User: A tryptophan sits among leucines on the helical surface of this target, an HTH luxR-type domain-containing protein from Dyadobacter. What does a binder need there?

The target sequence is MSENSLLTFLDNNNSWQDLAQLLRLTKREWEVVVLLSRGLGTSDIATIICVEPKSVDNYRCKIAGKLKLKGRNKLFFYCLYNRDMLEQIYRQLLSI

The starting minibinder, 86 residues long, is SSEEEIEKIIKKLIKEIKKDYKELKERVKNPDDETVDAIIMFGQKVAKFSNLAKLSPRLKKKYSKLGKEFEKNFGSLMRKYWNPMQ

Modelled complex:
């Protein structure tokens, strides 16, 4: 682990509450979050995870609710701004 | 000296982190509404430990390995909490 560990990042950026909310996301919701953080929209995400666009819309609504973000555009910009943190957390969650 | 006082705080944190980890290892097997908050508080204690250990080269060298172990413990708690909720 480098000196720039997840713990150091969370503490320096006061992001501990974000982590608490993010740990309540399902694996499917995390897949949507990571794809949003890469700039992909609903139709592209639906194709990648093999669901209908309506299902992605439902995932986005659930994620926004869990993260206490009002409005679908807020979720998209949140994911874009926080891409490095979100990918680092998800990598930790998938590591064995 | 101030380094000695810092090390007293570090040793207290080590005891608390080890005690909390033993409890949380079991708690994540059947999590409740407060479990994620307890995991966050654990992470905050490890971050405090790491920040204090960085204050001198001797403390950083002495506690570096234990710090890596605590970070690994935090990752394990996150994964165990998250996987049972899936």
């Amino acid at each position: 682990m480098s000196e720039n560990s997840l713990l150091t990042f969370l503490d320096n950026n006061n992001s501990w509450q974000d982590l608490a909310q993010l740990l309540r996301l399902t694996k499917r919701e995390w897949e949507v979050v990571v794809l949003l953080s890469r700039g992909l929209g609903t139709s592209d995400i639906a194709t990648i995870i093999c669901v209908e666009p309506k299902s992605v819309d439902n995932y986005r609504c659930k994620i926004a609710g869990k993260l206490k973000l009002k409005g679908r555009n807020k979720l998209f910009f949140y994911c874009l701004y926080n891409r490095d943190m979100l990918e680092q957390i998800y990598r930790q969650l998938l590591s064995i | 000296s101030s380094e000695e006082e810092i090390e007293k705080i570090i040793k207290k944190l080590i005891k608390e982190i080890k005690k909390d980890y033993k409890e949380l290892k079991e708690r994540v097997k059947n999590p409740d509404d407060e479990t994620v908050d307890a995991i966050i508080m654990f992470g905050q204690k490890v971050a405090k430990f790491s920040n204090l250990a960085k204050l001198s080269p001797r403390l950083k060298k002495k506690y570096s390995k234990l710090g890596k172990e605590f970070e690994k413990n935090f990752g394990s708690l996150m994964r165990k909490y998250w996987n049972p909720m899936q």

Advisor: All structures and binding changes here are computed, not measured. The binder lays its second and third helices across the target's W16 and nearby L7, L19 and L23. Each step makes substitutions in the parent sequence, the best binder up to that point.

User: The binder's G43, in helix 2, grazes target L7 and W16, while F74, in helix 3, rests on L7 and L19. Does G43L... or rather the pair G43->L + F74->D, bind more tightly or more loosely?

Advisor: Far more loosely, the model predicts. L43 packs against target L7 and W16, but D74 gives up the leucine contacts and sits near the like charge of target E3. Putting an acid in that hydrophobic patch is probably costly, though the leucine may share the blame.

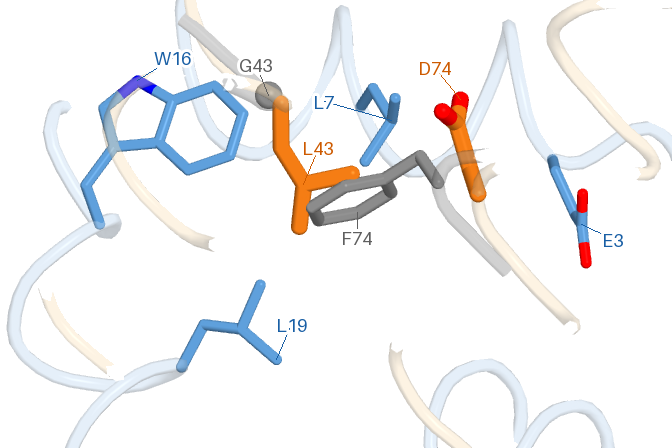
G43->L + F74->D with target E3, L7, W16 and L19; old side chains are gray, new ones orange and target residues blue. Dashes in these pictures mark polar contacts in a single prediction; the text counts only contacts that most of the models share.

User: In helix 2, V36 lies against target A20 and L23, and V46 against L7. What does V36->T + V46->F do to the complex?

Advisor: It weakens it in the prediction. T36 keeps target A20 but loses L23. F46 still meets L7, while the binder's E71 and F74 lose that leucine, suggesting that the ring crowds them out.

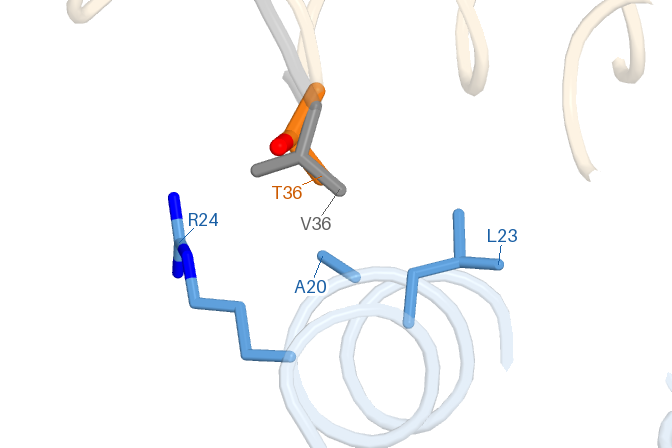
V36->T with target A20, L23 and R24.

User: Further along helix 2, S50 has no steady partner and N51 hydrogen-bonds to target D11. Is complex formation favoured or disfavoured by S50->V + N51->K?

Advisor: Favoured, as modelled, and this becomes the parent sequence. V50 brushes target T8, and K51 forms a salt bridge with D11. Pairing opposite charges plausibly helps, although the two substitutions are not separated.

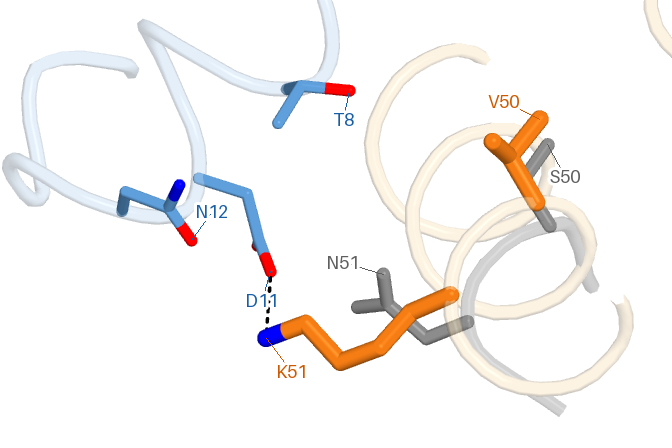
S50->V + N51->K with target T8, D11 and N12.

User: The binder's S1 has no lasting target contact, and K68 in helix 3 leans on target M1. A colleague expects S1->P + K68->D to bind more poorly. Is that so?

Advisor: No, it is predicted to bind more strongly, and both substitutions join the parent sequence. P1 stays clear of the target. D68 hydrogen-bonds to the backbone of target M1, and the binder's A53 now packs against that methionine. An acid may suit the positively charged start of the target chain.

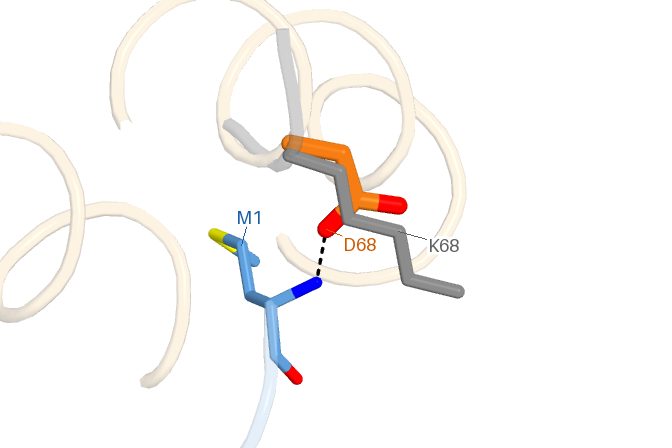
K68->D with target M1.

User: V36 now contacts target A20, L23 and R24, and G75 in helix 3 skims Q92. What affinity change is expected for V36->A + G75->A?

Advisor: A decrease is expected. A36 only grazes target A20 and R24, and A75 adds little at Q92. Alanine seems too short to fill the valine's place.

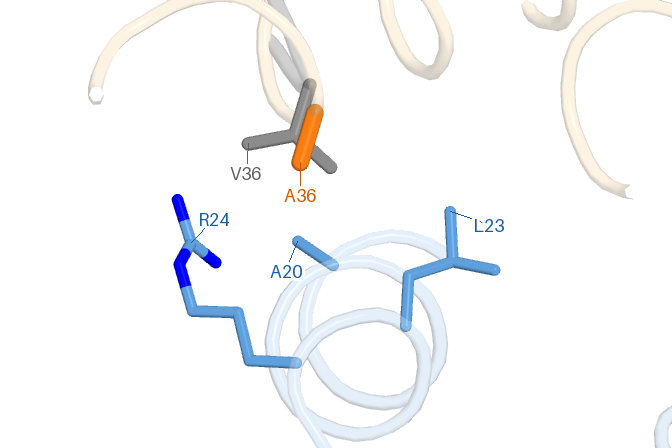
V36->A with target A20, L23 and R24.

User: Next to that valine, D37 has no steady partner. Does V36->A + D37->E weaken or strengthen the binder's grip?

Advisor: The predicted grip weakens. Neither new residue holds a target contact. Since aspartate to glutamate is a conservative change, the missing valine packing is the likelier cause.

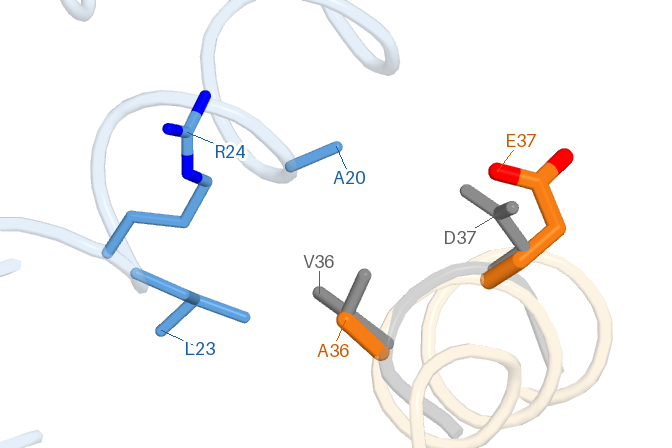
V36->A + D37->E with target A20, L23 and R24.

User: M78 in helix 3 packs against target L19, L23 and Q92. With V36 again taken off its patch, is V36->A + M78->K tighter or looser?

Advisor: Much looser, by prediction. A36 makes only glancing contact. K78 still reaches both leucines and hydrogen-bonds to target Q92, but that probably cannot repay the cost of holding a charge among hydrophobic side chains.

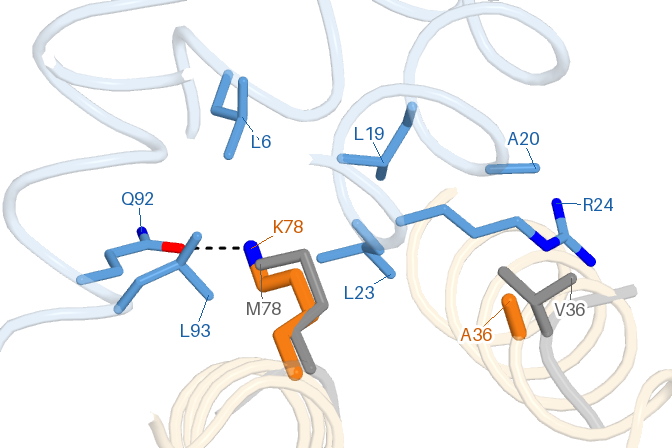
V36->A + M78->K with target L6, L19, A20, L23, R24, Q92 and L93.

User: How does V36->Y + F74->M affect the complex, given the valine on target A20, L23 and R24 and the phenylalanine on L7 and L19?

Advisor: The computed complex is weaker. Y36 meets target A20 and R24 but misses L23, and M74 keeps only L7. The binder's M78 also loses L19, so poorer coverage of the leucines may explain it.

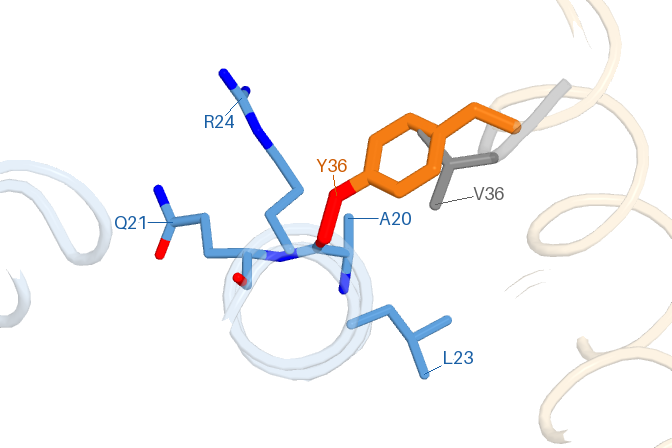
V36->Y with target A20, Q21, L23 and R24.

User: A47 in helix 2 sits against target D11 and W16, and V36 on its usual patch. Does V36->A + A47->S favour complex formation?

Advisor: The model disfavours it. S47 hydrogen-bonds to target D11 but no longer packs on W16, and A36 retains only A20. Other V36->A variants also fall back, so the serine's own effect is unclear.

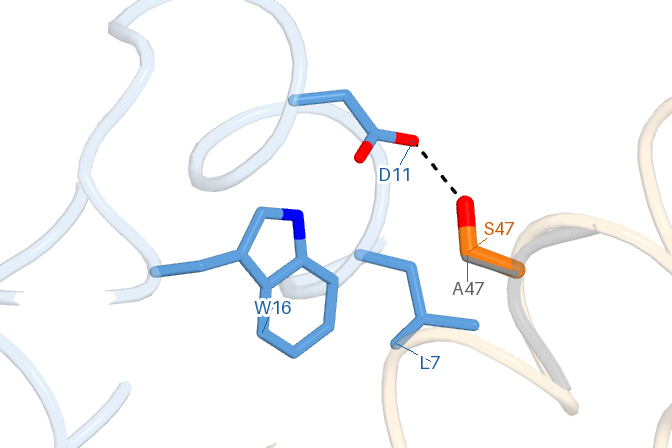
A47->S with target L7, D11 and W16.

User: In helix 3, Y63 brushes target M1. R79 lies along Q92, L93 and S95, hydrogen-bonding to S95 and the Q92 backbone. Is my colleague right to expect poorer binding from Y63->W + R79->D?

Advisor: Yes, predicted binding is far poorer. W63 has no steady contact, D79 scarcely reaches the arginine's partners, and the binder's W82 loses target Y90 and L94. A short acid probably fits badly here, near the target's C-terminal carboxylate.

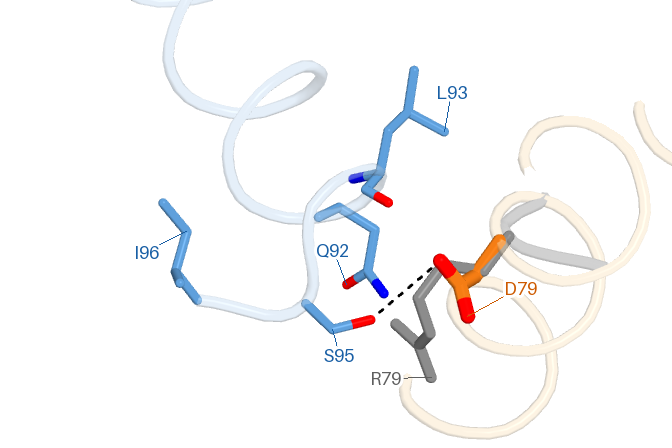
R79->D with target Q92, L93, S95 and I96.

User: D68 bonds to the target's M1 backbone, and Y81, late in helix 3, covers L23. What is the expected affinity change for D68->R + Y81->K?

Advisor: A large predicted decrease. R68 loses hold of target M1, as does the binder's A53, and K81 hardly reaches L23. Losing either the hydrogen bond or the aromatic cover could matter.

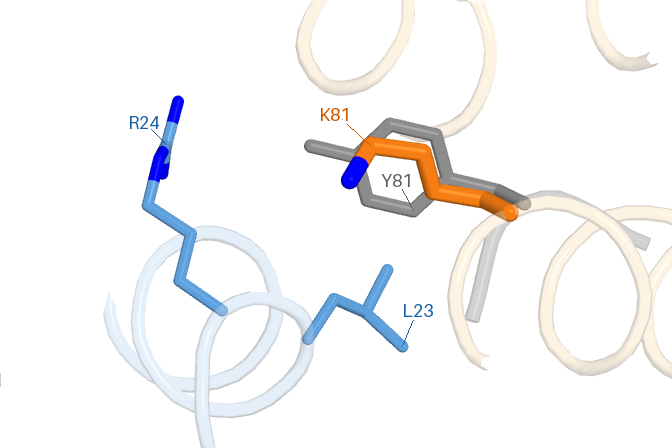
Y81->K with target L23 and R24.

User: K54 in helix 2 rests on target M1, and R79 bonds to Q92 and S95. What happens to the grip with K54->V + R79->I?

Advisor: It is essentially unchanged in the model, and the parent sequence stays. V54 skims target M1 and E3. I79 packs against Q92 and L93 without hydrogen bonds, suggesting that packing can suffice at this position.

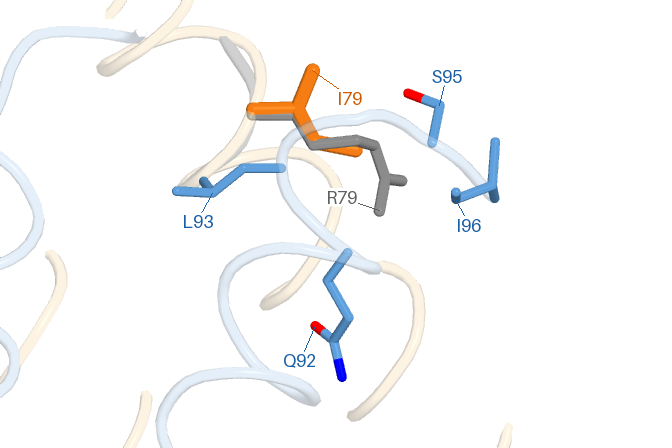
R79->I with target Q92, L93, S95 and I96.

User: G43 lightly touches target L7 and W16, and Y81 lies on L23. Does G43->F + Y81->M bind more tightly or more loosely?

Advisor: More loosely, as computed. F43 packs against target W16 and L19, and M81 keeps L23. However, the binder's V36 loses A20 and L23, and F74 loses L19, as though the new ring props the surfaces apart.

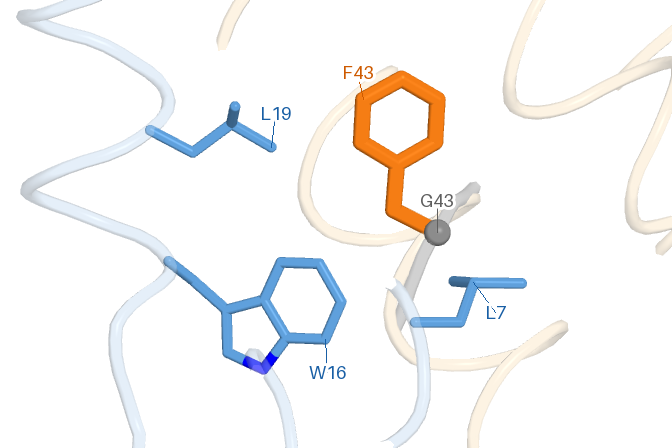
G43->F with target L7, W16 and L19.

User: K51 pairs with target D11, and E71 in helix 3 lies against L7. What does K51->A + E71->Q do to the strength of the complex?

Advisor: It lowers the predicted strength. Q71 keeps target L7, but A51 has no partner, and the binder's V50 and A53 slip off M1. This fits a useful role for the salt bridge without proving it.

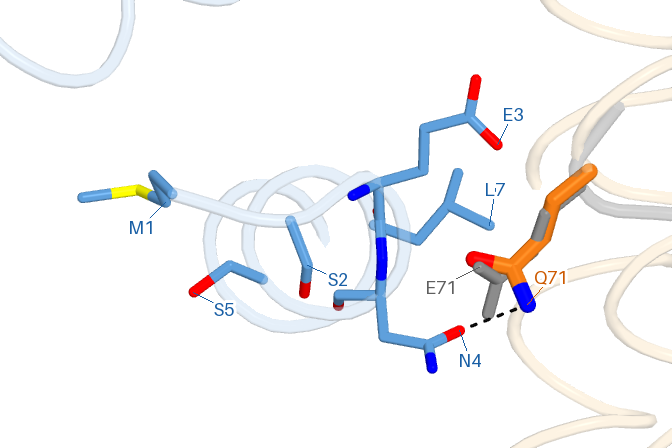
E71->Q with target M1, S2, E3, N4, S5 and L7.

User: The binder's I6, in helix 1, has no steady target contact, and S64 in helix 3 grazes target M1. Is formation favoured by I6->A + S64->G?

Advisor: Modelled formation is about the same, so the parent sequence stands. Neither new residue engages the target. The binder's A53 loses M1, a contact that is apparently dispensable.

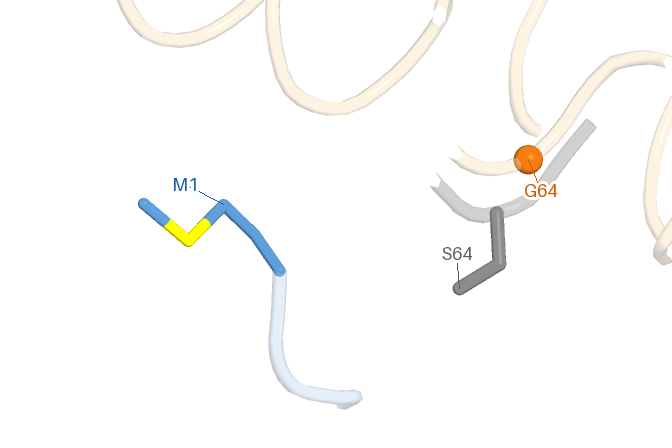
S64->G with target M1.

User: G43 skims target L7 and W16, and N83, ending helix 3, skims L93. My colleague thinks G43->Y + N83->V binds more poorly. Does it?

Advisor: Yes, according to the prediction. V83 remains marginal at target L93. Y43 reaches L6, L7, L10 and W16, yet the binder's V46 and F74 lose L7. Again, bulk here seems to displace existing packing.

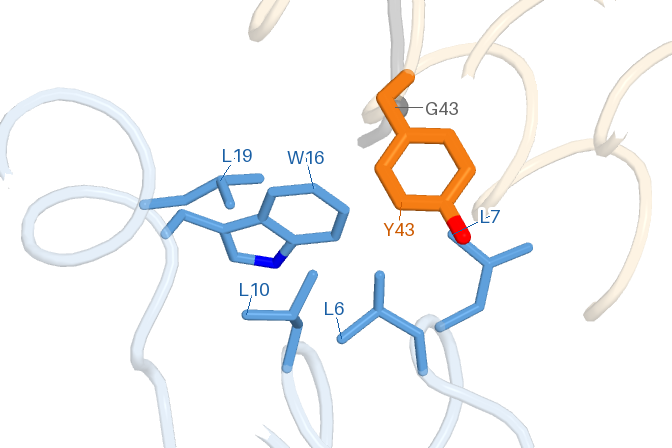
G43->Y with target L6, L7, L10, W16 and L19.

User: I40 in helix 2 packs against target W16, L19 and A20. The binder's terminal Q86 touches T26 and K27 and bonds to the K27 backbone. How should affinity change with I40->S + Q86->W?

Advisor: It is expected to fall. S40 trades hydrophobic packing for a hydrogen bond to the target's W16 backbone, and W86 merely brushes I96. Either loss could be responsible.

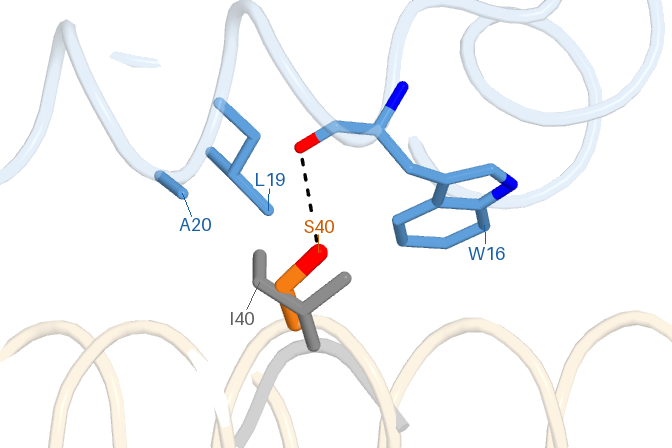
I40->S with target W16, L19 and A20.

User: Y63 grazes target M1, and M78 spans L19, L23 and Q92. Does Y63->F + M78->L weaken or strengthen the grip?

Advisor: Neither, the predicted grip is comparable, and the pair is not kept. F63 still grazes target M1, and L78 packs only on L23. Unlike lysine, leucine keeps this spot nonpolar, which may be why it is tolerated.

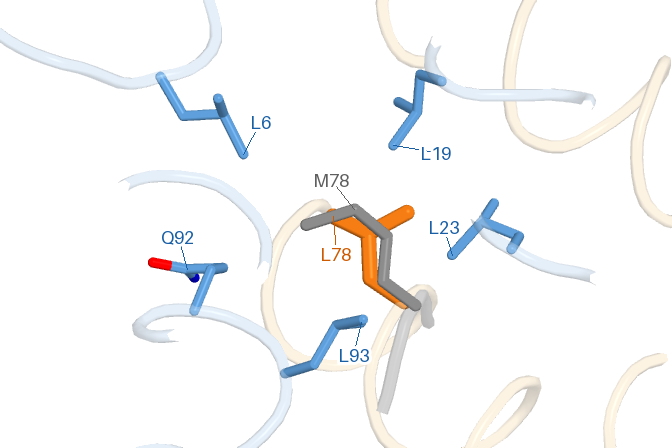
M78->L with target L6, L19, L23, Q92 and L93.

User: Which design comes out best, and what does this target want?

Advisor: The best carries S1->P + S50->V + N51->K + K68->D. It is predicted to bind better than the start, with a confidently modelled interface.

Its sequence is PSEEEIEKIIKKLIKEIKKDYKELKERVKNPDDETVDAIIMFGQKVAKFVKLAKLSPRLKKKYSKLGDEFEKNFGSLMRKYWNPMQ

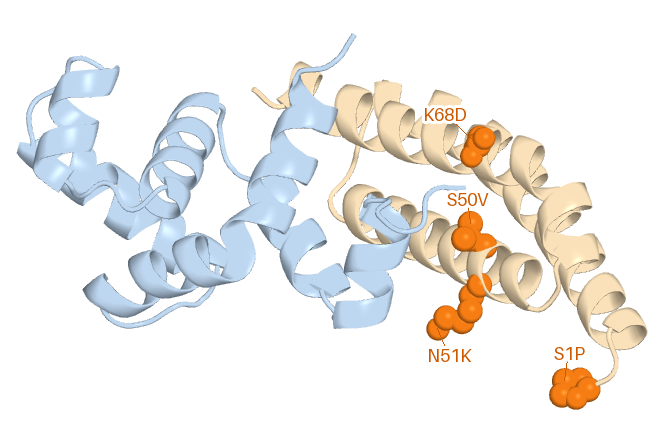
The whole final complex, with the target pale blue, the binder pale orange and side chains that differ from the start as orange spheres.

The predictions favour hydrophobic cover for target L7, W16, L19, A20 and L23, supplied by the binder's V36, I40, V46, F74, M78 and Y81, with leucine tolerated at 78. Around it, they favour lysine at binder position 51 facing target D11, aspartate at 68 by the M1 backbone, and arginine or isoleucine at 79 against Q92 and L93. The binder's W82 packs among target K27, W30, Y90, L93 and L94, though no substitution tests it.

They argue against bulk at binder position 43, replacing V36, acids at 74 or 79, and lysine at 78 or 81. Because substitutions come in pairs, each preference is an inference, but new contacts generally fail to pay when existing hydrophobic packing is lost.